The antibody covers a patch of strands and adjoining loops on catechol 2,3-dioxygenase from a bacterium of the Terrabacteria group, a surface that mixes hydrophobic, polar and charged side chains.

Target sequence: MNITHASFVTLPVADQDRALRFYTEVLGFEVTADLDMPQGRWLQVAPKGAQTVFTLSGPGMGRGSGGVPREGGAEPGTTRGIMLVTTDVDADCERLAQAGVSVQGPDDLPWGRMAGFQDPDGNGLMLLTEAAQ

Starting antibody Fv: VH: EVQLQESGPSLVKPSQTLSLTCSVTGDSIFFRVLSWIRKFPGNKLEYMGYIPYFLGNIYHPSLKSRISITRDTSKNQYYLQLNSVTTEDTATYYCARVGRSYWGQGTSVTVSS VL: DIVLTQSPATLSVTPGDSVSLSCRASQSLGKRLHWYQQKSHESPRLLIKYSSELLSGIPSRFSGSGSGTDFTLSINSVETEDFGMYFCQQFLSYLLTFGGGTKLEIK

In silico complex, binder last:
Amino acid sequence: MNITHASFVTLPVADQDRALRFYTEVLGFEVTADLDMPQGRWLQVAPKGAQTVFTLSGPGMGRGSGGVPREGGAEPGTTRGIMLVTTDVDADCERLAQAGVSVQGPDDLPWGRMAGFQDPDGNGLMLLTEAAQ
Amino acid sequence: EVQLQESGPSLVKPSQTLSLTCSVTGDSIFFRVLSWIRKFPGNKLEYMGYIPYFLGNIYHPSLKSRISITRDTSKNQYYLQLNSVTTEDTATYYCARVGRSYWGQGTSVTVSS
Amino acid sequence: DIVLTQSPATLSVTPGDSVSLSCRASQSLGKRLHWYQQKSHESPRLLIKYSSELLSGIPSRFSGSGSGTDFTLSINSVETEDFGMYFCQQFLSYLLTFGGGTKLEIK
């Protein structure tokens, strides 16, 4: 196999501008792509220097030519299981709470100290501080 | 104020299935580390299993063939199912958040003919 | 399985005494150990996390120490409300386990 990395992960959102503000202003992510395409806005964000990016996919991006739904289109807010590594989950939880985000945790688990929250569309994200090496 | 409350039968016959419900108020169970713990006669505590957010269930190896922990976020409830019970399953059962002080009051279950 | 051995099994004291409860692990945990208290007819509550981090709202007479395989819960000047069961719990392994408990009772 010659796979090198994951290119992007899709986060389905109802309102791309609202989602963009959350990921950039609250999470501190950078815009890595923002293109007007014939089939809709191609919008991507990521932590600085990250190889894998997040596509903030609007309602229209799940449709093909002629208005036929494409396979892989998802309802807004349905993504789960995104794990974001952070050096300080406690500080991040405080920042999220100050921004009005309901945060659960941090919790101490065998693999690290973790917390969870939702973006404005209900997509689930987890934060993990790994043990220092 | 977060509260957890166990409910279910207090008496179950051997070979039957034990089914318990944990009802949570004051907080959502969404994105939580949810567990079931039991206390045997003689005061021994055992983690039966837990759900770490959406990372898949972790069960005690001695129970994994007959235990199921599930949740219903819309009802803010999560559940324990323990199949094929024996008298050795007689215990007080708690629902709890892992590594937290959020425990239910416990429900006493006796397995007896 | 990581086995936690608590000693003594029972500790009888007079209010005002200072006590130490032992928890010994079958393998090194680093500091991945919690302490719980369970009073009669109550559910357990978390007292100390990561071996020594006292939770908010827990009286300062409680303290924890230790790393690796040997851990201690200390109570300076036991009060009548402190009587009950004390459990250590490890979170190094995905299989979370408790110690057998120490009963703190009035002499």

All structures and outcomes here are computed predictions, with no experiment behind them. Numbering is sequential along each chain. Antibody residues are marked heavy-chain or light-chain, and the rest belong to the target. Each design is made from, and compared with, the baseline, meaning the best design so far.

## Design 1

With heavy-chain L55M and light-chain Y50R, predicted binding may well be as tight as before. The starting antibody cannot be placed reliably on the target. In the variant, heavy-chain M55 rests on W111 and light-chain R50 forms a salt bridge with D108. These plausible contacts bring no clear gain, so neither substitution is kept.

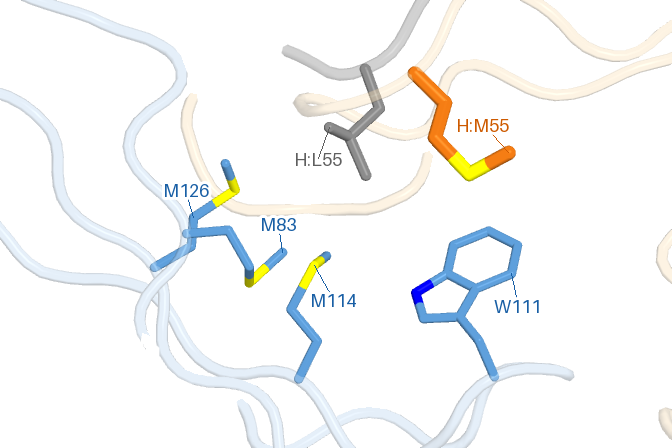
Heavy-chain L55M near target M83, W111, M114 and M126, with the old side chain gray, the new one orange and target residues blue. The close-ups each come from a single predicted structure, whose polar contacts are dashed; some don't hold up in repeat predictions, and the text doesn't count them.

## Design 2

The heavy-chain Y53L/V98A variant is expected to bind less strongly and is dropped. Both side chains shrink, in CDR-H2 and CDR-H3 respectively, but with no reliable pose before or after, contacts cannot explain the loss.

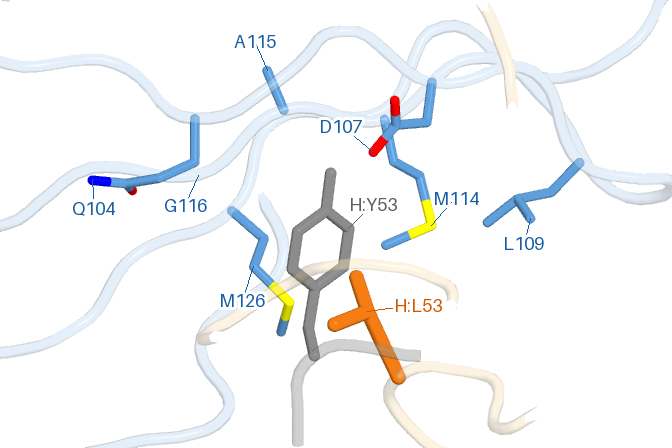
Heavy-chain Y53L near target D107, L109, M114 and M126.

## Design 3

Judged against the baseline, heavy-chain P52D diminishes predicted binding. A rigid CDR-H2 proline becomes a charged aspartate, which might alter the loop's shape, though the pose remains uncertain. Proline stays.

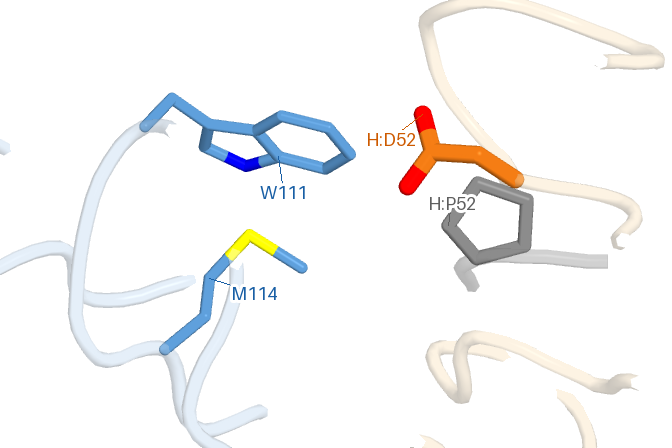
Heavy-chain P52D near target W111 and M114.

## Design 4

With heavy-chain R32H/R100W and light-chain F91K, the modelled interaction suffers. CDR-H1 and CDR-H3 each lose an arginine while CDR-L3 gains a lysine. No dependable pose emerges to show which change matters, and all are discarded.

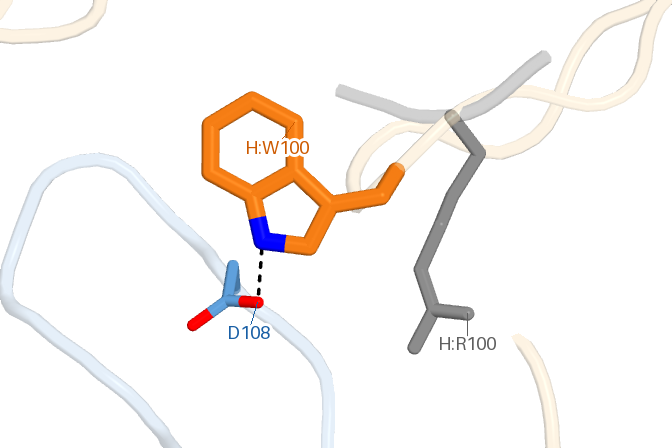
Heavy-chain R100W near target D108, with the old antibody laid onto the new pose.

## Design 5

Taken alone, heavy-chain R32A may well tighten predicted binding, and it becomes the baseline. The antibody now adopts a credible pose, with this CDR-H1 alanine just grazing Q104. Since alanine contributes so little contact, the gain probably comes from removing an arginine whose charge or shape suited the site poorly.

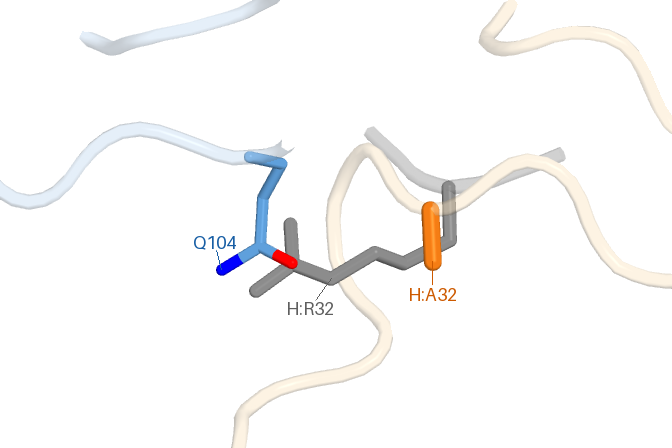
Heavy-chain R32A beside target Q104.

## Design 6

The variant with heavy-chain Y53W and light-chain R32L is predicted to bind less strongly. In the baseline, heavy-chain Y53 hydrogen-bonds to D107 and the M114 backbone while lying against M114, A115 and M126. Light-chain R32, in CDR-L1, hydrogen-bonds to the backbones of P110 and A132. The variant loses its reliable pose, perhaps for want of these polar groups, and is set aside.

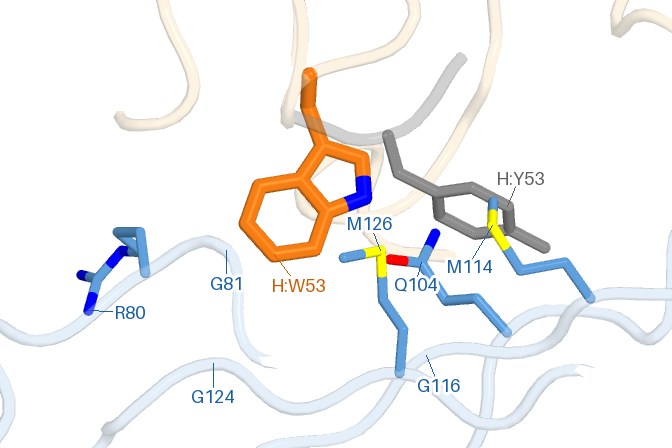
Heavy-chain Y53W near target M114, G116 and M126.

## Design 7

Against the baseline, heavy-chain F30Y leaves predicted binding about the same. The CDR-H1 phenylalanine lies against R80 and Q118, whereas tyrosine stays on R80, adds a hydrogen bond to it and leaves Q118. Gain and loss may cancel, and the baseline stands.

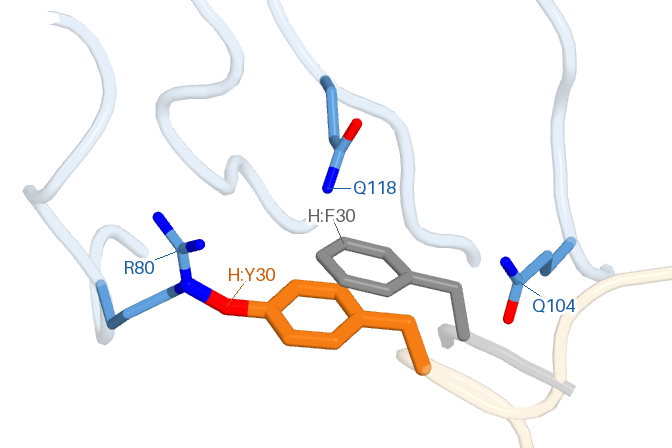
Heavy-chain F30Y near target R80, Q104 and Q118.

## Design 8

With heavy-chain A32F/V98L, the computed interaction is essentially unaffected. Phenylalanine meets Q104 more fully than alanine, and leucine takes over valine's contact with L109. Elsewhere, heavy-chain Y50 reaches W111, heavy-chain R100 hydrogen-bonds to the G105 backbone, and light-chain K49 pairs with D108. Extra contacts need not make a better design, and the pair is not kept.

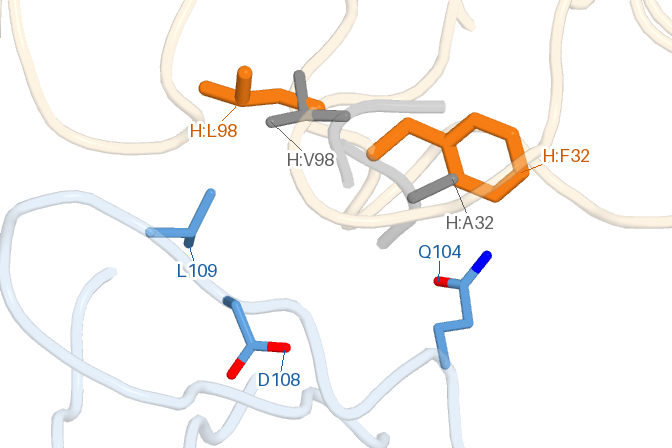
Heavy-chain A32F/V98L near target Q104, D108 and L109.

## Design 9

Together, heavy-chain F30E and light-chain G30L may well give tighter predicted binding, and both are carried forward. Where phenylalanine only packs, glutamate forms a salt bridge with R80 and a hydrogen bond to Q118. The CDR-L1 leucine brushes Q133, where glycine has no steady contact. Charge pairing is an attractive explanation, but neither substitution is tested alone.

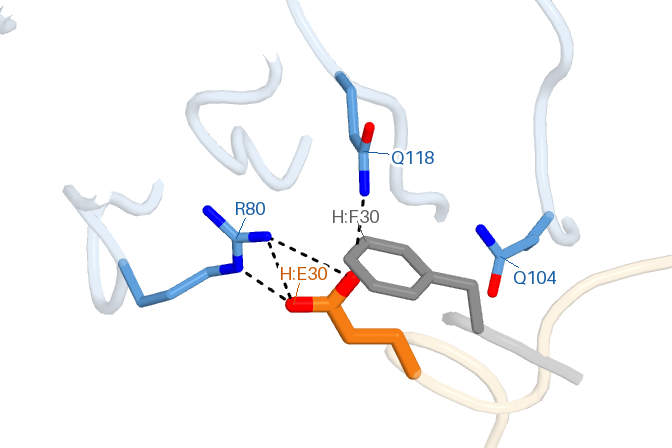
Heavy-chain F30E near target R80, Q104 and Q118.

## Design 10

The heavy-chain V98L variant is expected to bind less strongly, so valine stays. Both side chains sit against L109, leaving the loss unexplained by contacts. The same substitution comes out even alongside heavy-chain A32F on the earlier baseline, so its effect may depend on its surroundings.

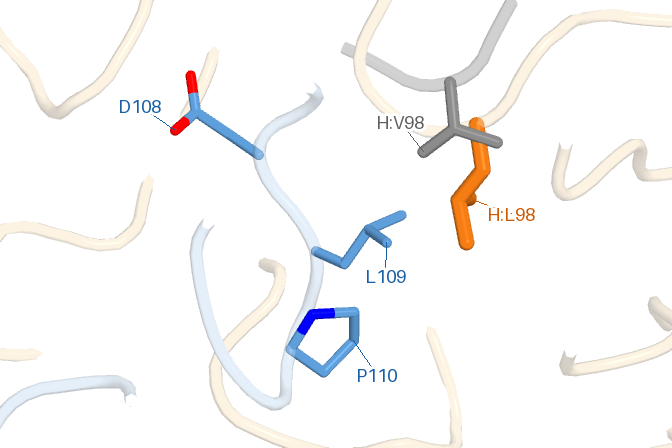
Heavy-chain V98L near target D108, L109 and P110.

## Design 11

Judged against the baseline, heavy-chain F31Y greatly diminishes predicted binding and is rejected. This CDR-H1 phenylalanine nestles among Q104, G116, F117, Q118, G124 and M126, with its backbone hydrogen-bonded to Q104. Tyrosine gains a hydrogen bond to Q118 but loses Q104 and M126, which pick up contacts from heavy-chain R97 and heavy-chain F54 respectively. The glycine-lined site probably cannot take the hydroxyl without shifting the ring.

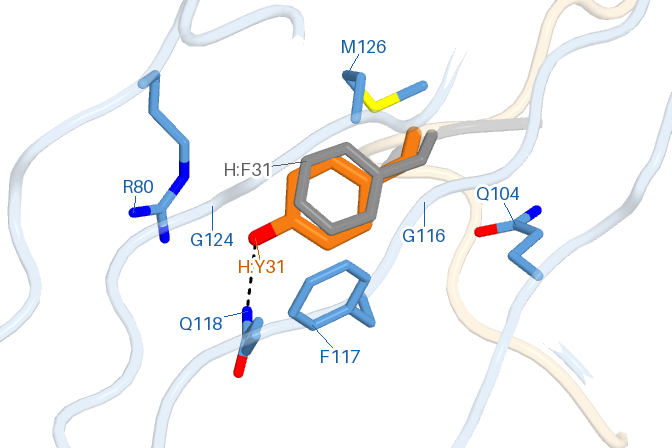
Heavy-chain F31Y among target Q104, G116, F117, Q118, G124 and M126.

## Design 12

With heavy-chain D27N/F31Y/Y53V, the modelled interaction suffers badly. In the baseline, heavy-chain D27 of CDR-H1 touches Q104 and heavy-chain Y53 touches M126. The variant has no trustworthy pose and is dropped. Heavy-chain F31Y is costly by itself, so little can be inferred about its companions.

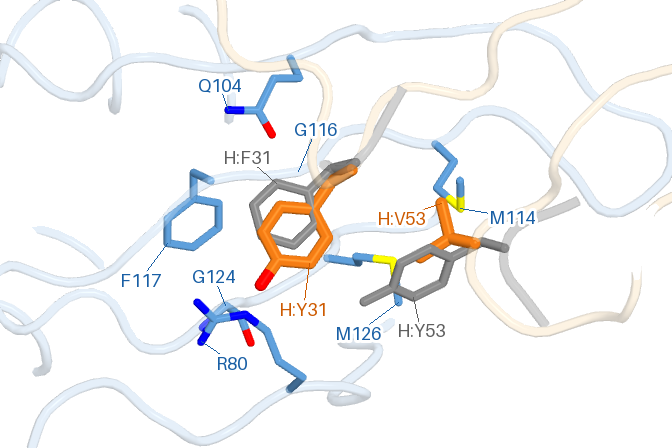
Heavy-chain F31Y/Y53V near target Q104, M114, F117 and M126.

## Design 13

As a set, heavy-chain A32G/Y53F/V98L may well make predicted binding far weaker, and it is not kept. The original residues meet Q104, M126 and L109 respectively, but the variant cannot be placed reliably. Glycine's flexibility or the missing tyrosine hydroxyl could add to the cost already seen for leucine.

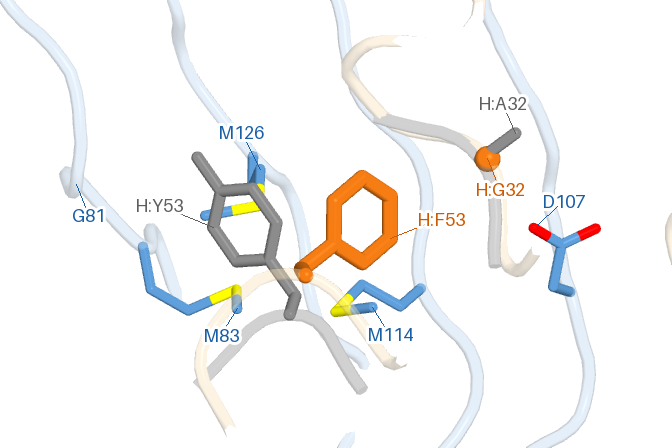
Heavy-chain A32G/Y53F near target M83, D107, M114 and M126.

## Design 14

The variant with heavy-chain S101D and light-chain F91M is predicted to bind more strongly and becomes the baseline. In CDR-L3, phenylalanine only skims D108, L109 and P110, while flexible methionine settles against the latter two. Heavy-chain position 101 makes no steady contact either way, but nearby heavy-chain G99 gains a backbone-to-backbone hydrogen bond with D108. Closer hydrophobic packing, an adjusted CDR-H3 or both could be responsible.

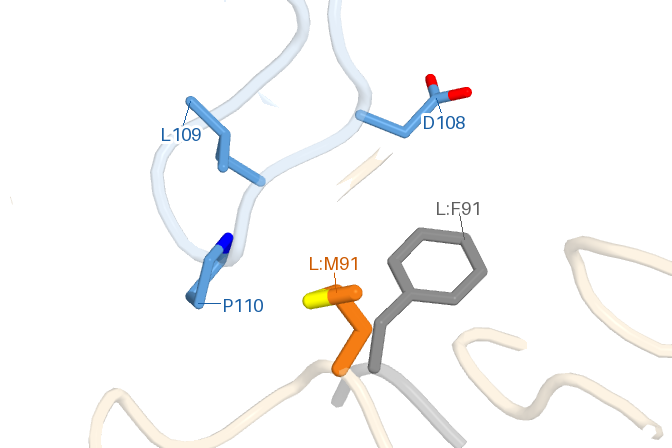
Light-chain F91M near target D108, L109 and P110.

## Design 15

Against the baseline, heavy-chain L34W with light-chain K31D/L92Y improves predicted binding, and all are retained. The first two positions, in CDR-H1 and CDR-L1, make no steady target contact, while the CDR-L3 position grazes P110 before and after.

Elsewhere, heavy-chain D27 gains packing against Q104, and heavy-chain F31 trades F117 for R80. Heavy-chain E30 loses its hydrogen bond to Q118, and light-chain L30 leaves Q133. The benefit may be indirect, as the contacts do not clearly explain it.

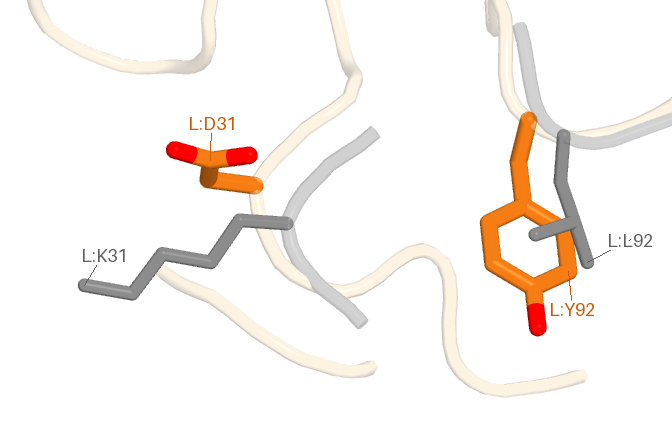
Light-chain K31D/L92Y, with no target residue close enough to draw.

## Design 16

With light-chain R32E, the computed interaction suffers, so arginine stays. Arginine hydrogen-bonds to the A132 backbone, whereas glutamate only brushes Q133. A carboxylate cannot donate a hydrogen bond to a backbone carbonyl, which probably explains the loss and also fits the leucine tried in Design 6.

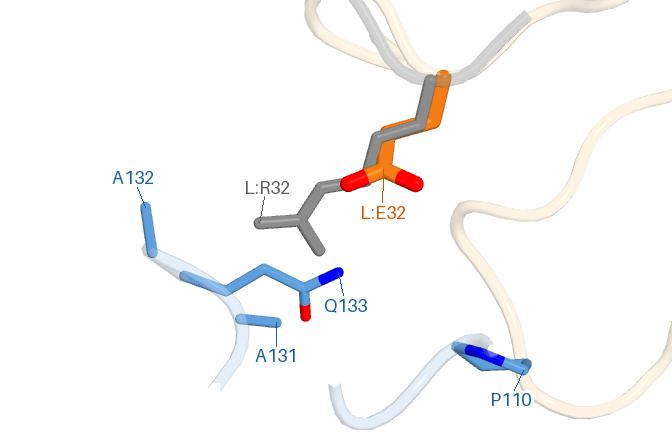
Light-chain R32E near target P110, A131, A132 and Q133.

## Design 17

Taken alone, heavy-chain L55G may well leave predicted binding unchanged. Neither residue at this CDR-H2 position touches the target steadily, although light-chain R32 gains contact with A131. The position appears tolerant, in keeping with Design 1, and the baseline stands.

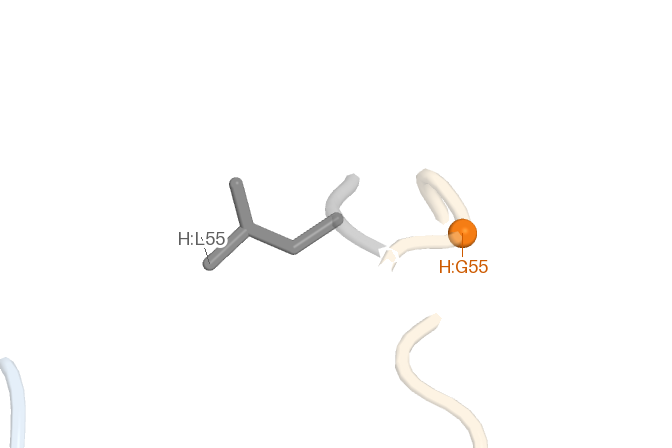
Heavy-chain L55G, with no target residue close enough to draw.

## The resulting antibody

Design 15 is the best overall, carrying heavy-chain F30E/R32A/L34W/S101D and light-chain G30L/K31D/F91M/L92Y. Its predicted binding is far better than the starting antibody's, and its interface is modelled with moderate confidence.

Final sequence: VH: EVQLQESGPSLVKPSQTLSLTCSVTGDSIEFAVWSWIRKFPGNKLEYMGYIPYFLGNIYHPSLKSRISITRDTSKNQYYLQLNSVTTEDTATYYCARVGRDYWGQGTSVTVSS VL: DIVLTQSPATLSVTPGDSVSLSCRASQSLLDRLHWYQQKSHESPRLLIKYSSELLSGIPSRFSGSGSGTDFTLSINSVETEDFGMYFCQQMYSYLLTFGGGTKLEIK

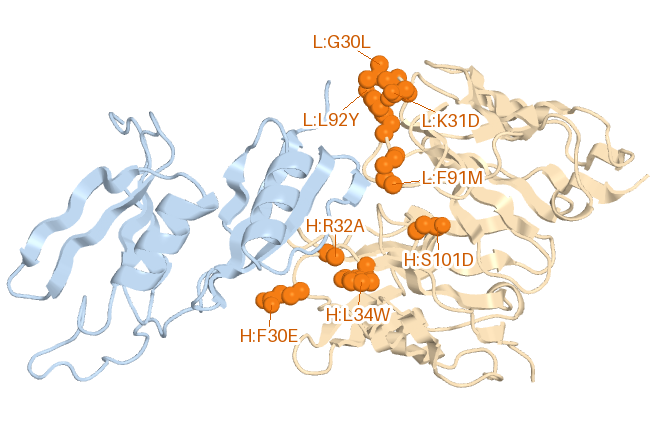
The whole final complex, with the target pale blue, the antibody pale orange and side chains that differ from the start as orange spheres.

## What this target wants

The predictions favor two hydrophobic contact areas. One centres on phenylalanine at heavy-chain 31, over G116, G124 and M126, with heavy-chain Y53 also touching M126. The other covers L109, P110 and W111, using heavy-chain V33, Y50, F54 and V98 and light-chain M91 and Y94.

Around them, the favored design pairs opposite charges: heavy-chain E30 with R80, heavy-chain R97 and R100 with D107, and light-chain K49 with D108. Arginine at light-chain 32 supplies a hydrogen bond to the target's backbone. Alanine suits heavy-chain 32, while heavy-chain 55 seems free to vary.

The predictions argue most strongly against tyrosine at heavy-chain 31, and also against arginine at heavy-chain 32, aspartate at heavy-chain 52, leucine at heavy-chain 98 and glutamate at light-chain 32. Keeping heavy-chain Y53 is prudent, since every design replacing it fares worse, although none tests that change alone.